A nanobody against the copper chaperone PCu(A)C

The starting design was a 126-residue nanobody (VHH), modelled with all three CDR loops against a methionine-rich face of PCu(A)C, a copper chaperone from Pseudomonadota. The structures and binding effects described here were computed, and none should be taken as an experimental result.

Target sequence: MRRLMAALLCIGFVSAPAAADEVKAGTITIADAWARATPPAAQVGGAYLILKNAGSPDKLVSASTPVAERTEFHRMSLEDGVMKMRHLPAIEVPAHGTIELKPGGTHLMLVGLKQPLKEGERFPLTLRFERSGTVELQVAVRKMGASGHGSH

Starting nanobody: QVQLQESGGGLVQAGGSLRLSCAASGGTIYDGTMAWFRQAPGKAREFAAGIMWFFGPTDYEDSVKGRFTISRDNAKNTMYLQMNSLKPEDTAVYYCAARTKFLIREPLRESDFDYWGKGTQVTVSS

Co-folded model of the target and the binder:
Amino acid sequence: MRRLMAALLCIGFVSAPAAADEVKAGTITIADAWARATPPAAQVGGAYLILKNAGSPDKLVSASTPVAERTEFHRMSLEDGVMKMRHLPAIEVPAHGTIELKPGGTHLMLVGLKQPLKEGERFPLTLRFERSGTVELQVAVRKMGASGHGSH
Amino acid sequence: QVQLQESGGGLVQAGGSLRLSCAASGGTIYDGTMAWFRQAPGKAREFAAGIMWFFGPTDYEDSVKGRFTISRDNAKNTMYLQMNSLKPEDTAVYYCAARTKFLIREPLRESDFDYWGKGTQVTVSS
Repeated sequence: MRRLMAALLCIGFVSAPAAADEVKAGTITIADAWARATPPAAQVGGAYLILKNAGSPDKLVSASTPVAERTEFHRMSLEDGVMKMRHLPAIEVPAHGTIELKPGGTHLMLVGLKQPLKEGERFPLTLRFERSGTVELQVAVRKMGASGHGSH
Repeated sequence: QVQLQESGGGLVQAGGSLRLSCAASGGTIYDGTMAWFRQAPGKAREFAAGIMWFFGPTDYEDSVKGRFTISRDNAKNTMYLQMNSLKPEDTAVYYCAARTKFLIREPLRESDFDYWGKGTQVTVSS
């Protein structure tokens, strides 16, 4: 009669997985996927992530998201003292290499945004690798002025 | 409806410096591109420098590259042109221009821009 009080040891907690910010596709690990928030009626956005390759050379050949009409790859670089932006048909991921997509460098351009990207929200992003296949991940929207990786 | 207001023009001796400002109001330039064009007496208006607002890439006409620096301040919605090592041939009316729709194009053309300031005179004496 004193055993009617079963302890609910698992009440009210949702475990955050240790790899919540990391997703794998074959030998590629994708980490720290984020985007800047955008003002209302913005047509473009920027998204960033880290690619780590534990295997043979690979390429990120396409990306897509329901929040934009298309996703393009671009690289910003300093050329003769001028900051240029050039389209990339793919992002090369060397064997055992790490590629960091970041503001002012290589990035995903979200073209034709269907809605503003609001700080604190998440959106799905699908990546297709030439060798490692296709993977879906969640992108965290950070403040409009965010500049780098390492926020978690 | 974007409105553009230039300031910072004036008279300067050759070798001197000026900083032009262009404040944008009445609309968003977030997705767009802003540029400086200049018109010397008796000449067509020509591209001098441009900046894509959100991503930040820049472009320059060859004769100003290395001497002029375009920049922006997002908080003030203001574009700048730092003009160093000024020459008499830099004498012109400098116009601020804006395009609010996303465009990646090289070179930027006068027809790509929908909004224009009234211009500010820069005179470089020898």

Residues are numbered sequentially along each chain, not by an antibody scheme. In CDR1, Tyr30 and Asp31 lay against the target's loop from Thr38 to Gln43 and the adjoining Val44. CDR2 covered the neighboring strands: Phe54 met the target's Arg36 and Gly45, while Phe55 lay among Val44, Gly46, Met85, His107 and Met109. The binder's Thr58 paired with the backbone of the target's Met83, and Met52 and Pro57 added packing on Met85.

From CDR3, Phe102 and Ile104 shared the target's Met109. The binder's Asp59 and Glu106 both formed salt bridges with the target's Lys84, and framework residues Tyr60 and Lys65 rested on its Val82. Each design below was made from the best one so far, the incumbent, and compared with it.

1. The change p.Glu106Asp shortened the CDR3 acid that paired with the target's Lys84. Predicted binding was reduced, and the starting design remained the incumbent. Aspartate kept the salt bridge and added another to the target's Arg86, so the contacts did not explain the loss. An extra ion pair need not be a net gain, since charged groups give up water to form it.

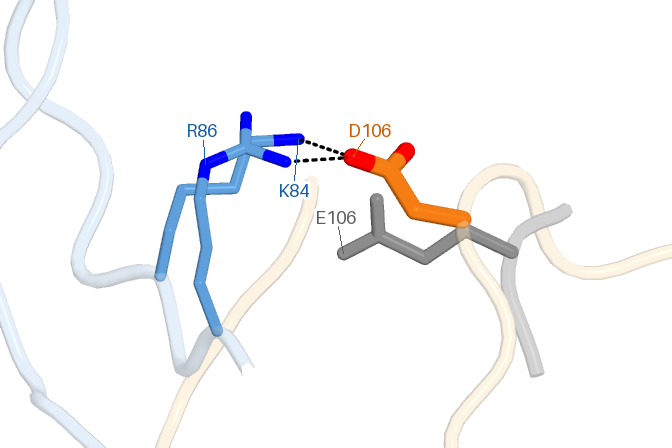
The p.Glu106Asp change beside target Lys84 and Arg86, with the old side chain in gray, the new one in orange and target residues in blue. Only one of the repeated predictions is pictured each time, with dashes for its possible hydrogen bonds; the discussion ignores those that don't recur across predictions.

2. In CDR2, p.Thr58Tyr replaced the residue that hydrogen-bonded to the backbone of the target's Met83, partly through its own main chain. This design was predicted to bind much more weakly and was dropped. No reliable docking emerged. Threonine is small and β-branched, which suits extended strand-like pairing, and a large ring may have been incompatible with so close an approach.

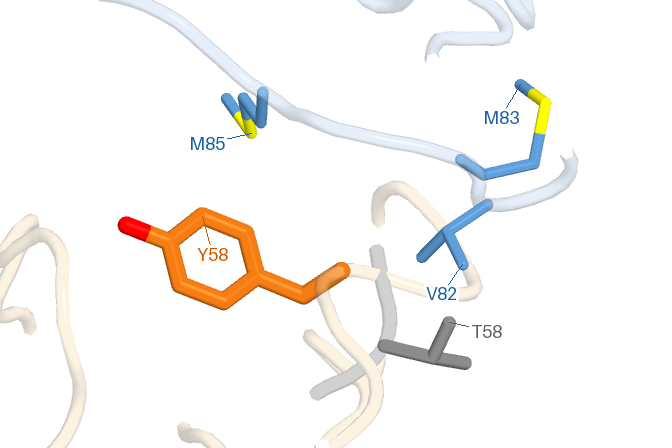
The p.Thr58Tyr change with target Val82, Met83 and Met85.

3. With p.Ile104Gly, CDR3 gave up a side chain that lay against the target's His74, Met85 and Met109. The design was inferior by the score and was not kept. Glycine only grazed His74. The likely costs were lost hydrophobic cover over this patch and a more flexible loop.

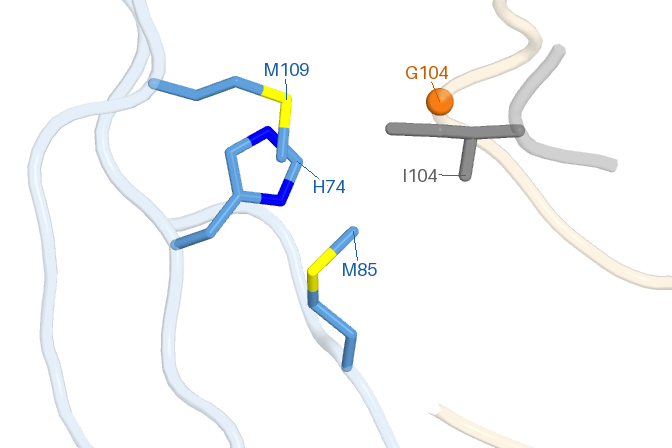
The p.Ile104Gly change with target His74, Met85 and Met109.

4. The change p.Lys101His altered a CDR3 residue that only brushed the target's Gln43. Predicted binding was improved, and this design became the incumbent. Histidine made the same marginal contact, leaving no direct explanation at the interface. Replacing a long, charged side chain with a compact, mostly neutral one may have helped the loop settle.

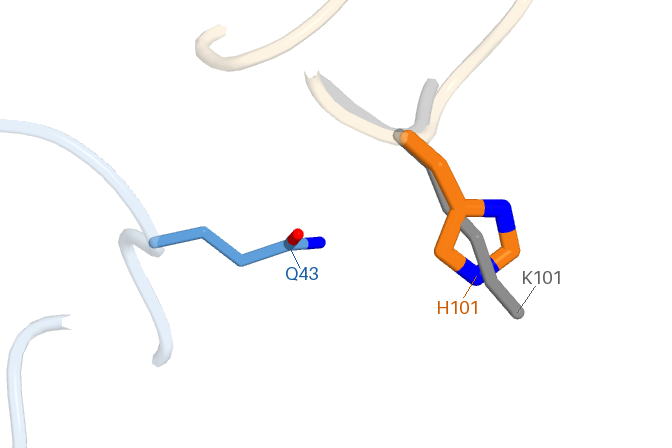
The p.Lys101His change next to target Gln43.

5. On the His101 background, p.Glu106Asp again shortened the acid bridged to the target's Lys84. It was predicted to be strongly damaging, and glutamate stayed. Aspartate both packed against Lys84 and kept the salt bridge. Elsewhere, the binder's Pro57 gained contact with the target's Met83, while Ile104 lost the target's Met109. The shorter side chain may have pulled CDR3 out of its preferred position.

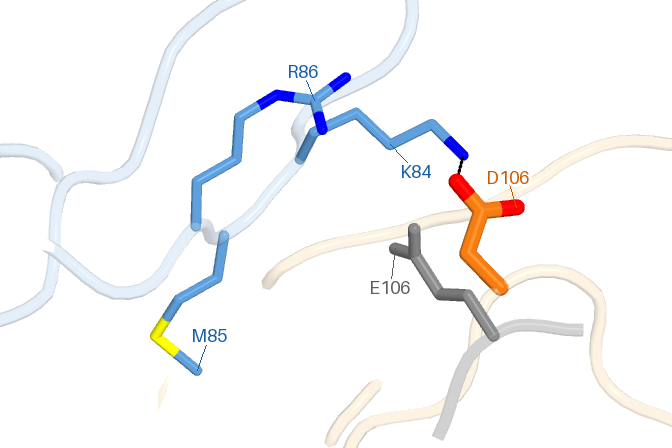
The p.Glu106Asp change with target Lys84, Met85 and Arg86.

6. This design combined p.Thr58Tyr with p.Ile104Leu. In the incumbent, Thr58 bonded to the backbone of the target's Met83, and Ile104 packed against Met85 and Met109. Predicted binding was greatly reduced, and neither change was retained. The complex could not be modelled with confidence. Because tyrosine alone had done the same in design 2, it was the likelier cause, and the result said little about leucine.

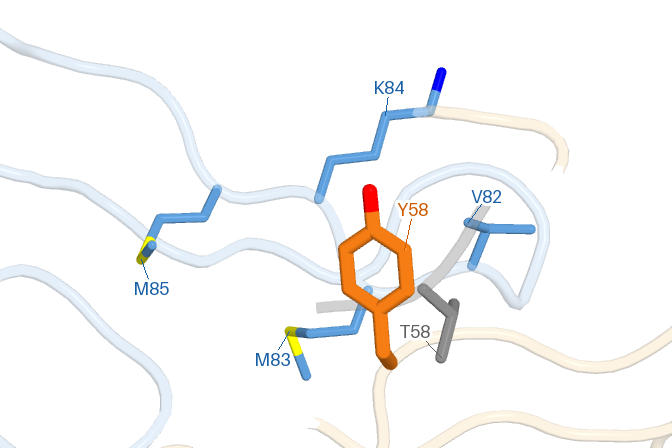
The p.Thr58Tyr change with target Val82, Met83, Lys84 and Met85.

7. The change p.Ile104Phe put an aromatic ring where isoleucine touched the target's Met85 and Met109. By the score, this design was far inferior to the incumbent, which stood. Phenylalanine packed against His74 and Met85 but not Met109. Rings often sit well against methionine, so the trouble was probably shape, with a broad, rigid side chain fitting less easily than an aliphatic one.

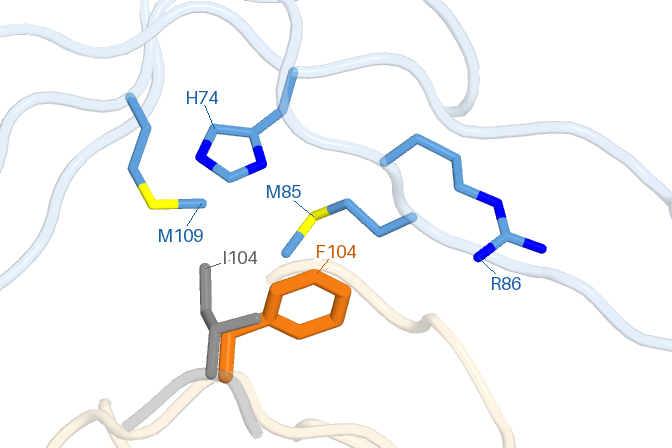
The p.Ile104Phe change with target His74, Met85, Arg86 and Met109.

8. Also in CDR3, p.Phe102Thr replaced a ring that lay on the target's Val44, Met109 and Val111. The design was predicted to bind far more weakly and was set aside. It had no dependable binding mode. A small, partly polar threonine presumably could not span these three hydrophobic residues, suggesting that the ring was an anchor.

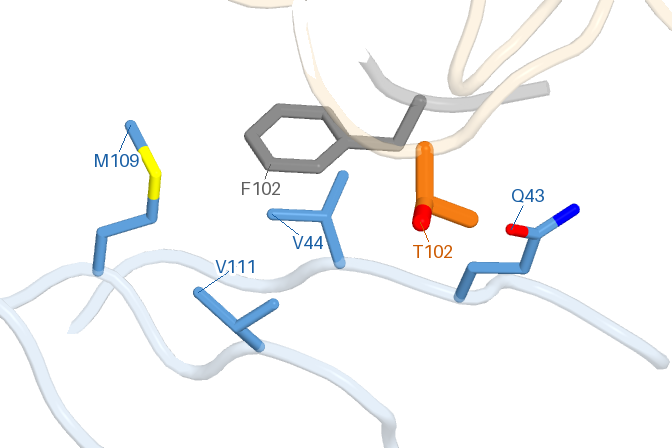
The p.Phe102Thr variant laid onto the earlier design's pose, with target Gln43, Val44, Met109 and Val111.

9. Two changes came together, p.Tyr30Met in CDR1 and p.Phe54Tyr in CDR2. Tyr30 had rested on the target's Thr38, Pro39 and Ala42, and Phe54 on its Gly45. The pair was predicted to be severely damaging and was discarded. The nanobody's placement became uncertain. Methionine may have lacked the flat face needed against the proline-containing loop, or the added hydroxyl may have crowded the target backbone, but the two effects could not be separated.

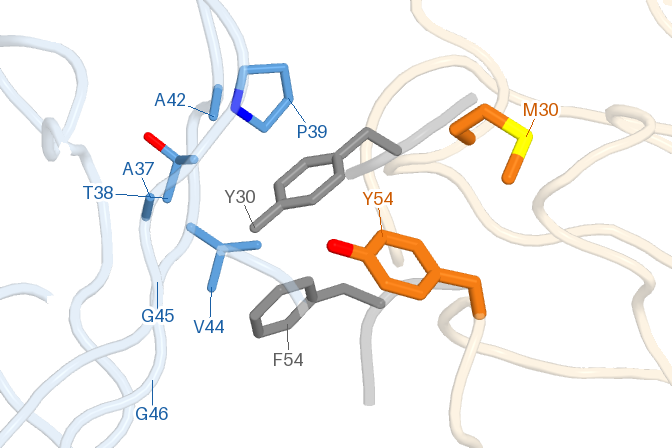
The p.Tyr30Met and p.Phe54Tyr variant laid onto the earlier design's pose, with target residues including Thr38, Pro39, Ala42 and Gly45.

10. Next, p.Pro57Ala was paired with p.Ile104Leu. Pro57 had packed against the target's Met76 and Met85, and Ile104 against Met85 and Met109. This design was predicted to bind more tightly and became the incumbent, carrying both changes forward with His101. Alanine only skimmed Met76, Met83 and Met85, while leucine packed against His74. The binder's His101 and the backbone of Phe102 gained hydrogen bonds to the target's Gln43, and Phe55 lost contact with Gly46. The loops may have reseated more comfortably despite less direct methionine packing, though neither change could be credited alone.

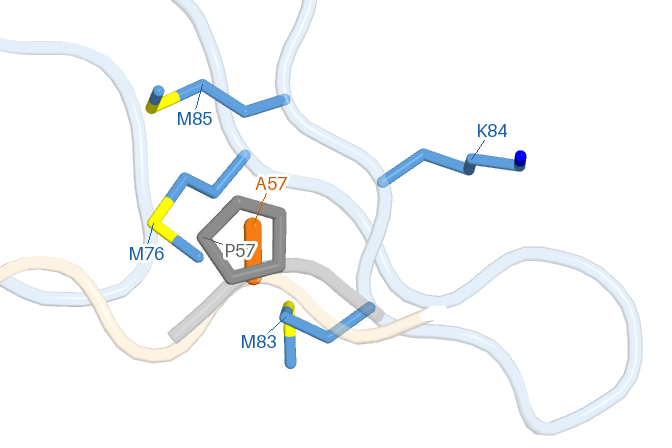
The p.Pro57Ala change with target Met76, Met83, Lys84 and Met85.

11. The change p.Glu106Asp was made in this incumbent, where glutamate only lightly touched the target's Lys84. Predicted binding was sharply reduced, and the change was rejected. Aspartate did form a salt bridge with Lys84, so the contacts alone would have suggested a gain. Across three backgrounds the shorter acid had made the bridge yet lost out, which pointed to a need for glutamate's reach or conformational preferences.

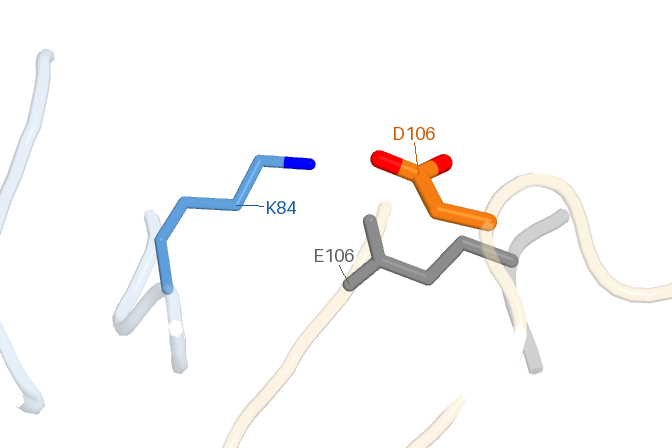
The p.Glu106Asp change beside target Lys84.

12. With p.Ala57Phe, a ring replaced the methyl group that skimmed the target's Met76, Met83 and Met85. The design was markedly inferior by the score, and alanine was kept. No convincing complex was obtained. Proline and alanine had both fitted here, so the space probably admitted only compact residues, however hydrophobic its lining.

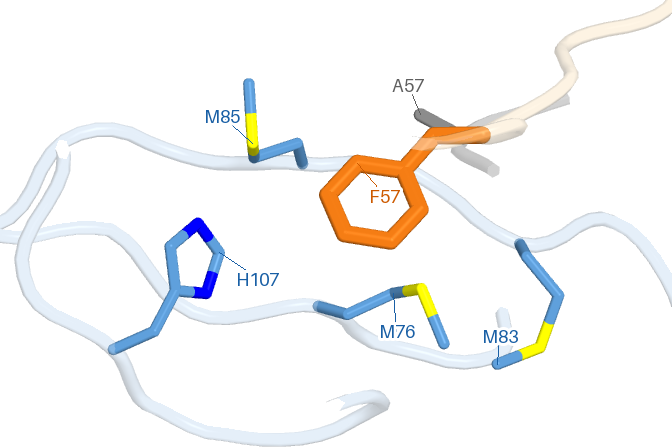
The p.Ala57Phe change with target Met76, Met83, Met85 and His107.

13. One position earlier, p.Gly56Trp placed the largest side chain where glycine made glancing contact with the target's Met76 and Met83. It was predicted to be highly damaging and went no further. Tryptophan packed against the target's Met76 and Gly104. The binder's Phe102 gained Met85 but lost its backbone hydrogen bond to Gln43, and Glu106 formed a salt bridge with Arg86. The added contacts did not account for the loss; the CDR2 turn may have depended on glycine's backbone freedom.

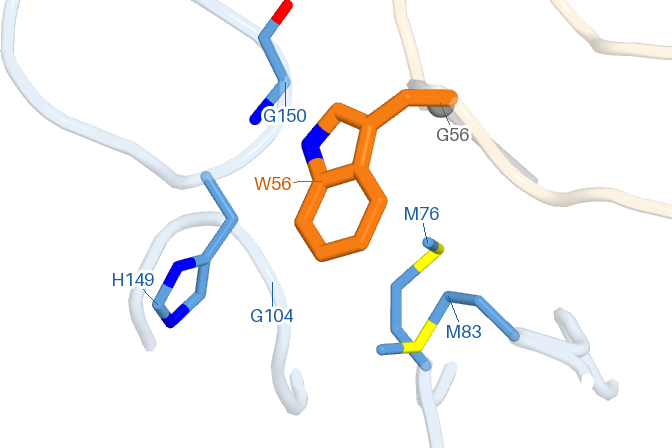
The p.Gly56Trp change with target residues including Met76, Met83 and Gly104.

14. In CDR1, p.Asp31Leu replaced an acid that packed against the target's Ala42 and Gln43 and hydrogen-bonded to the backbone of Gln43 and Val44. Much weaker binding was predicted, so aspartate stayed. Leucine held no consistent contact with the target. A carboxylate can accept hydrogen bonds from exposed backbone amides, whereas leucine's side chain cannot, and this probably released CDR1 from the target loop.

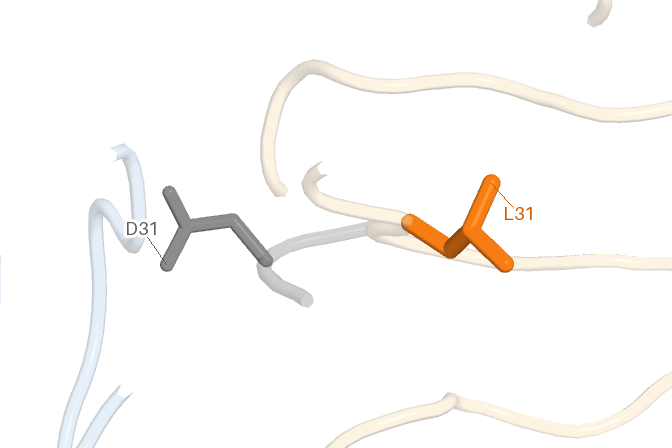
The p.Asp31Leu change, with the old binder laid onto the new pose and no target residue close enough to be drawn.

15. The change p.Tyr30His exchanged the ring lying on the target's Thr38, Pro39 and Ala42 for a smaller one. It was predicted to be advantageous, and this design became the incumbent. Histidine preserved all three contacts and added a hydrogen bond to the backbone of the target's Val44. It probably succeeded by combining a flat packing face with a well-placed polar nitrogen. The bonds from the binder's His101 and Phe102 to Gln43 disappeared, so they were evidently dispensable.

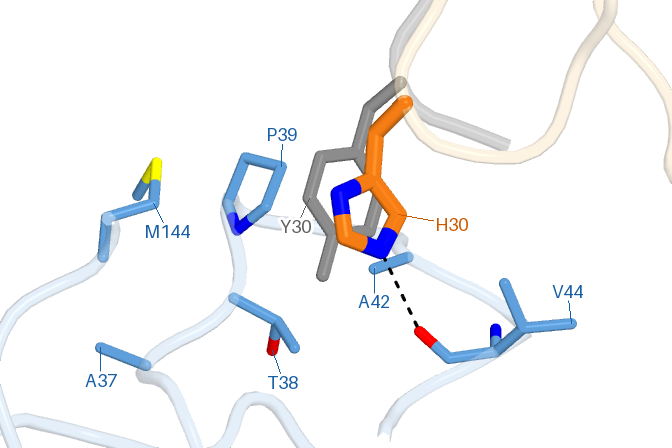
The p.Tyr30His change with target residues including Thr38, Pro39, Ala42 and Val44.

Design 15 was the best overall. It carried p.Tyr30His, p.Pro57Ala, p.Lys101His and p.Ile104Leu, had a confidently modelled interface, and was predicted to bind much more tightly than the starting design.

Final nanobody: QVQLQESGGGLVQAGGSLRLSCAASGGTIHDGTMAWFRQAPGKAREFAAGIMWFFGATDYEDSVKGRFTISRDNAKNTMYLQMNSLKPEDTAVYYCAARTHFLLREPLRESDFDYWGKGTQVTVSS

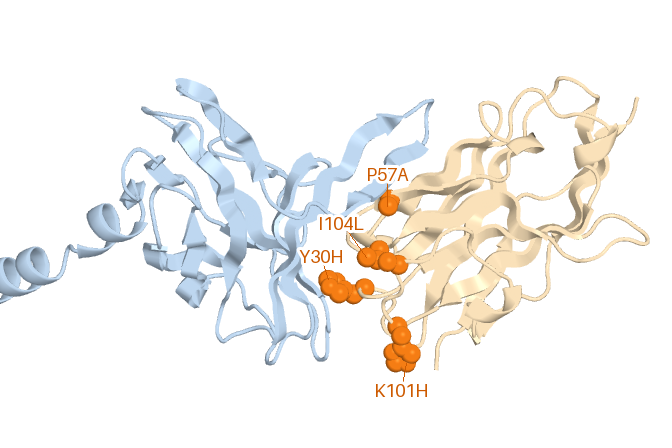
The whole final complex, with the target in pale blue, the binder in pale orange and the side chains that differ from the start as orange spheres.

For this target, the predictions favored a binder that combined backbone hydrogen bonds with aromatic packing. His30 and Asp31 supplied a small polar ring and a short acid against the target's Thr38 to Val44 segment, and the compact Thr58 paired with its Met83 backbone. Phe102 covered the target's Val44 and Met109. Phe54 and Phe55 covered the adjacent surface, although neither was varied alone. Near the target's Lys84, which also paired with the binder's Asp59, glutamate was consistently preferred to aspartate at position 106.

The predictions also favored histidine over lysine at binder position 101 and an aliphatic residue at 104, even though neither was a prominent contact in the final model. They argued against large rings at 56, 57, 58 and 104, against stripping the side chain from 104, and against losing the acid at 31 or the ring at 102. On this surface, extra bulk or another salt bridge was a poor guide to better predicted binding.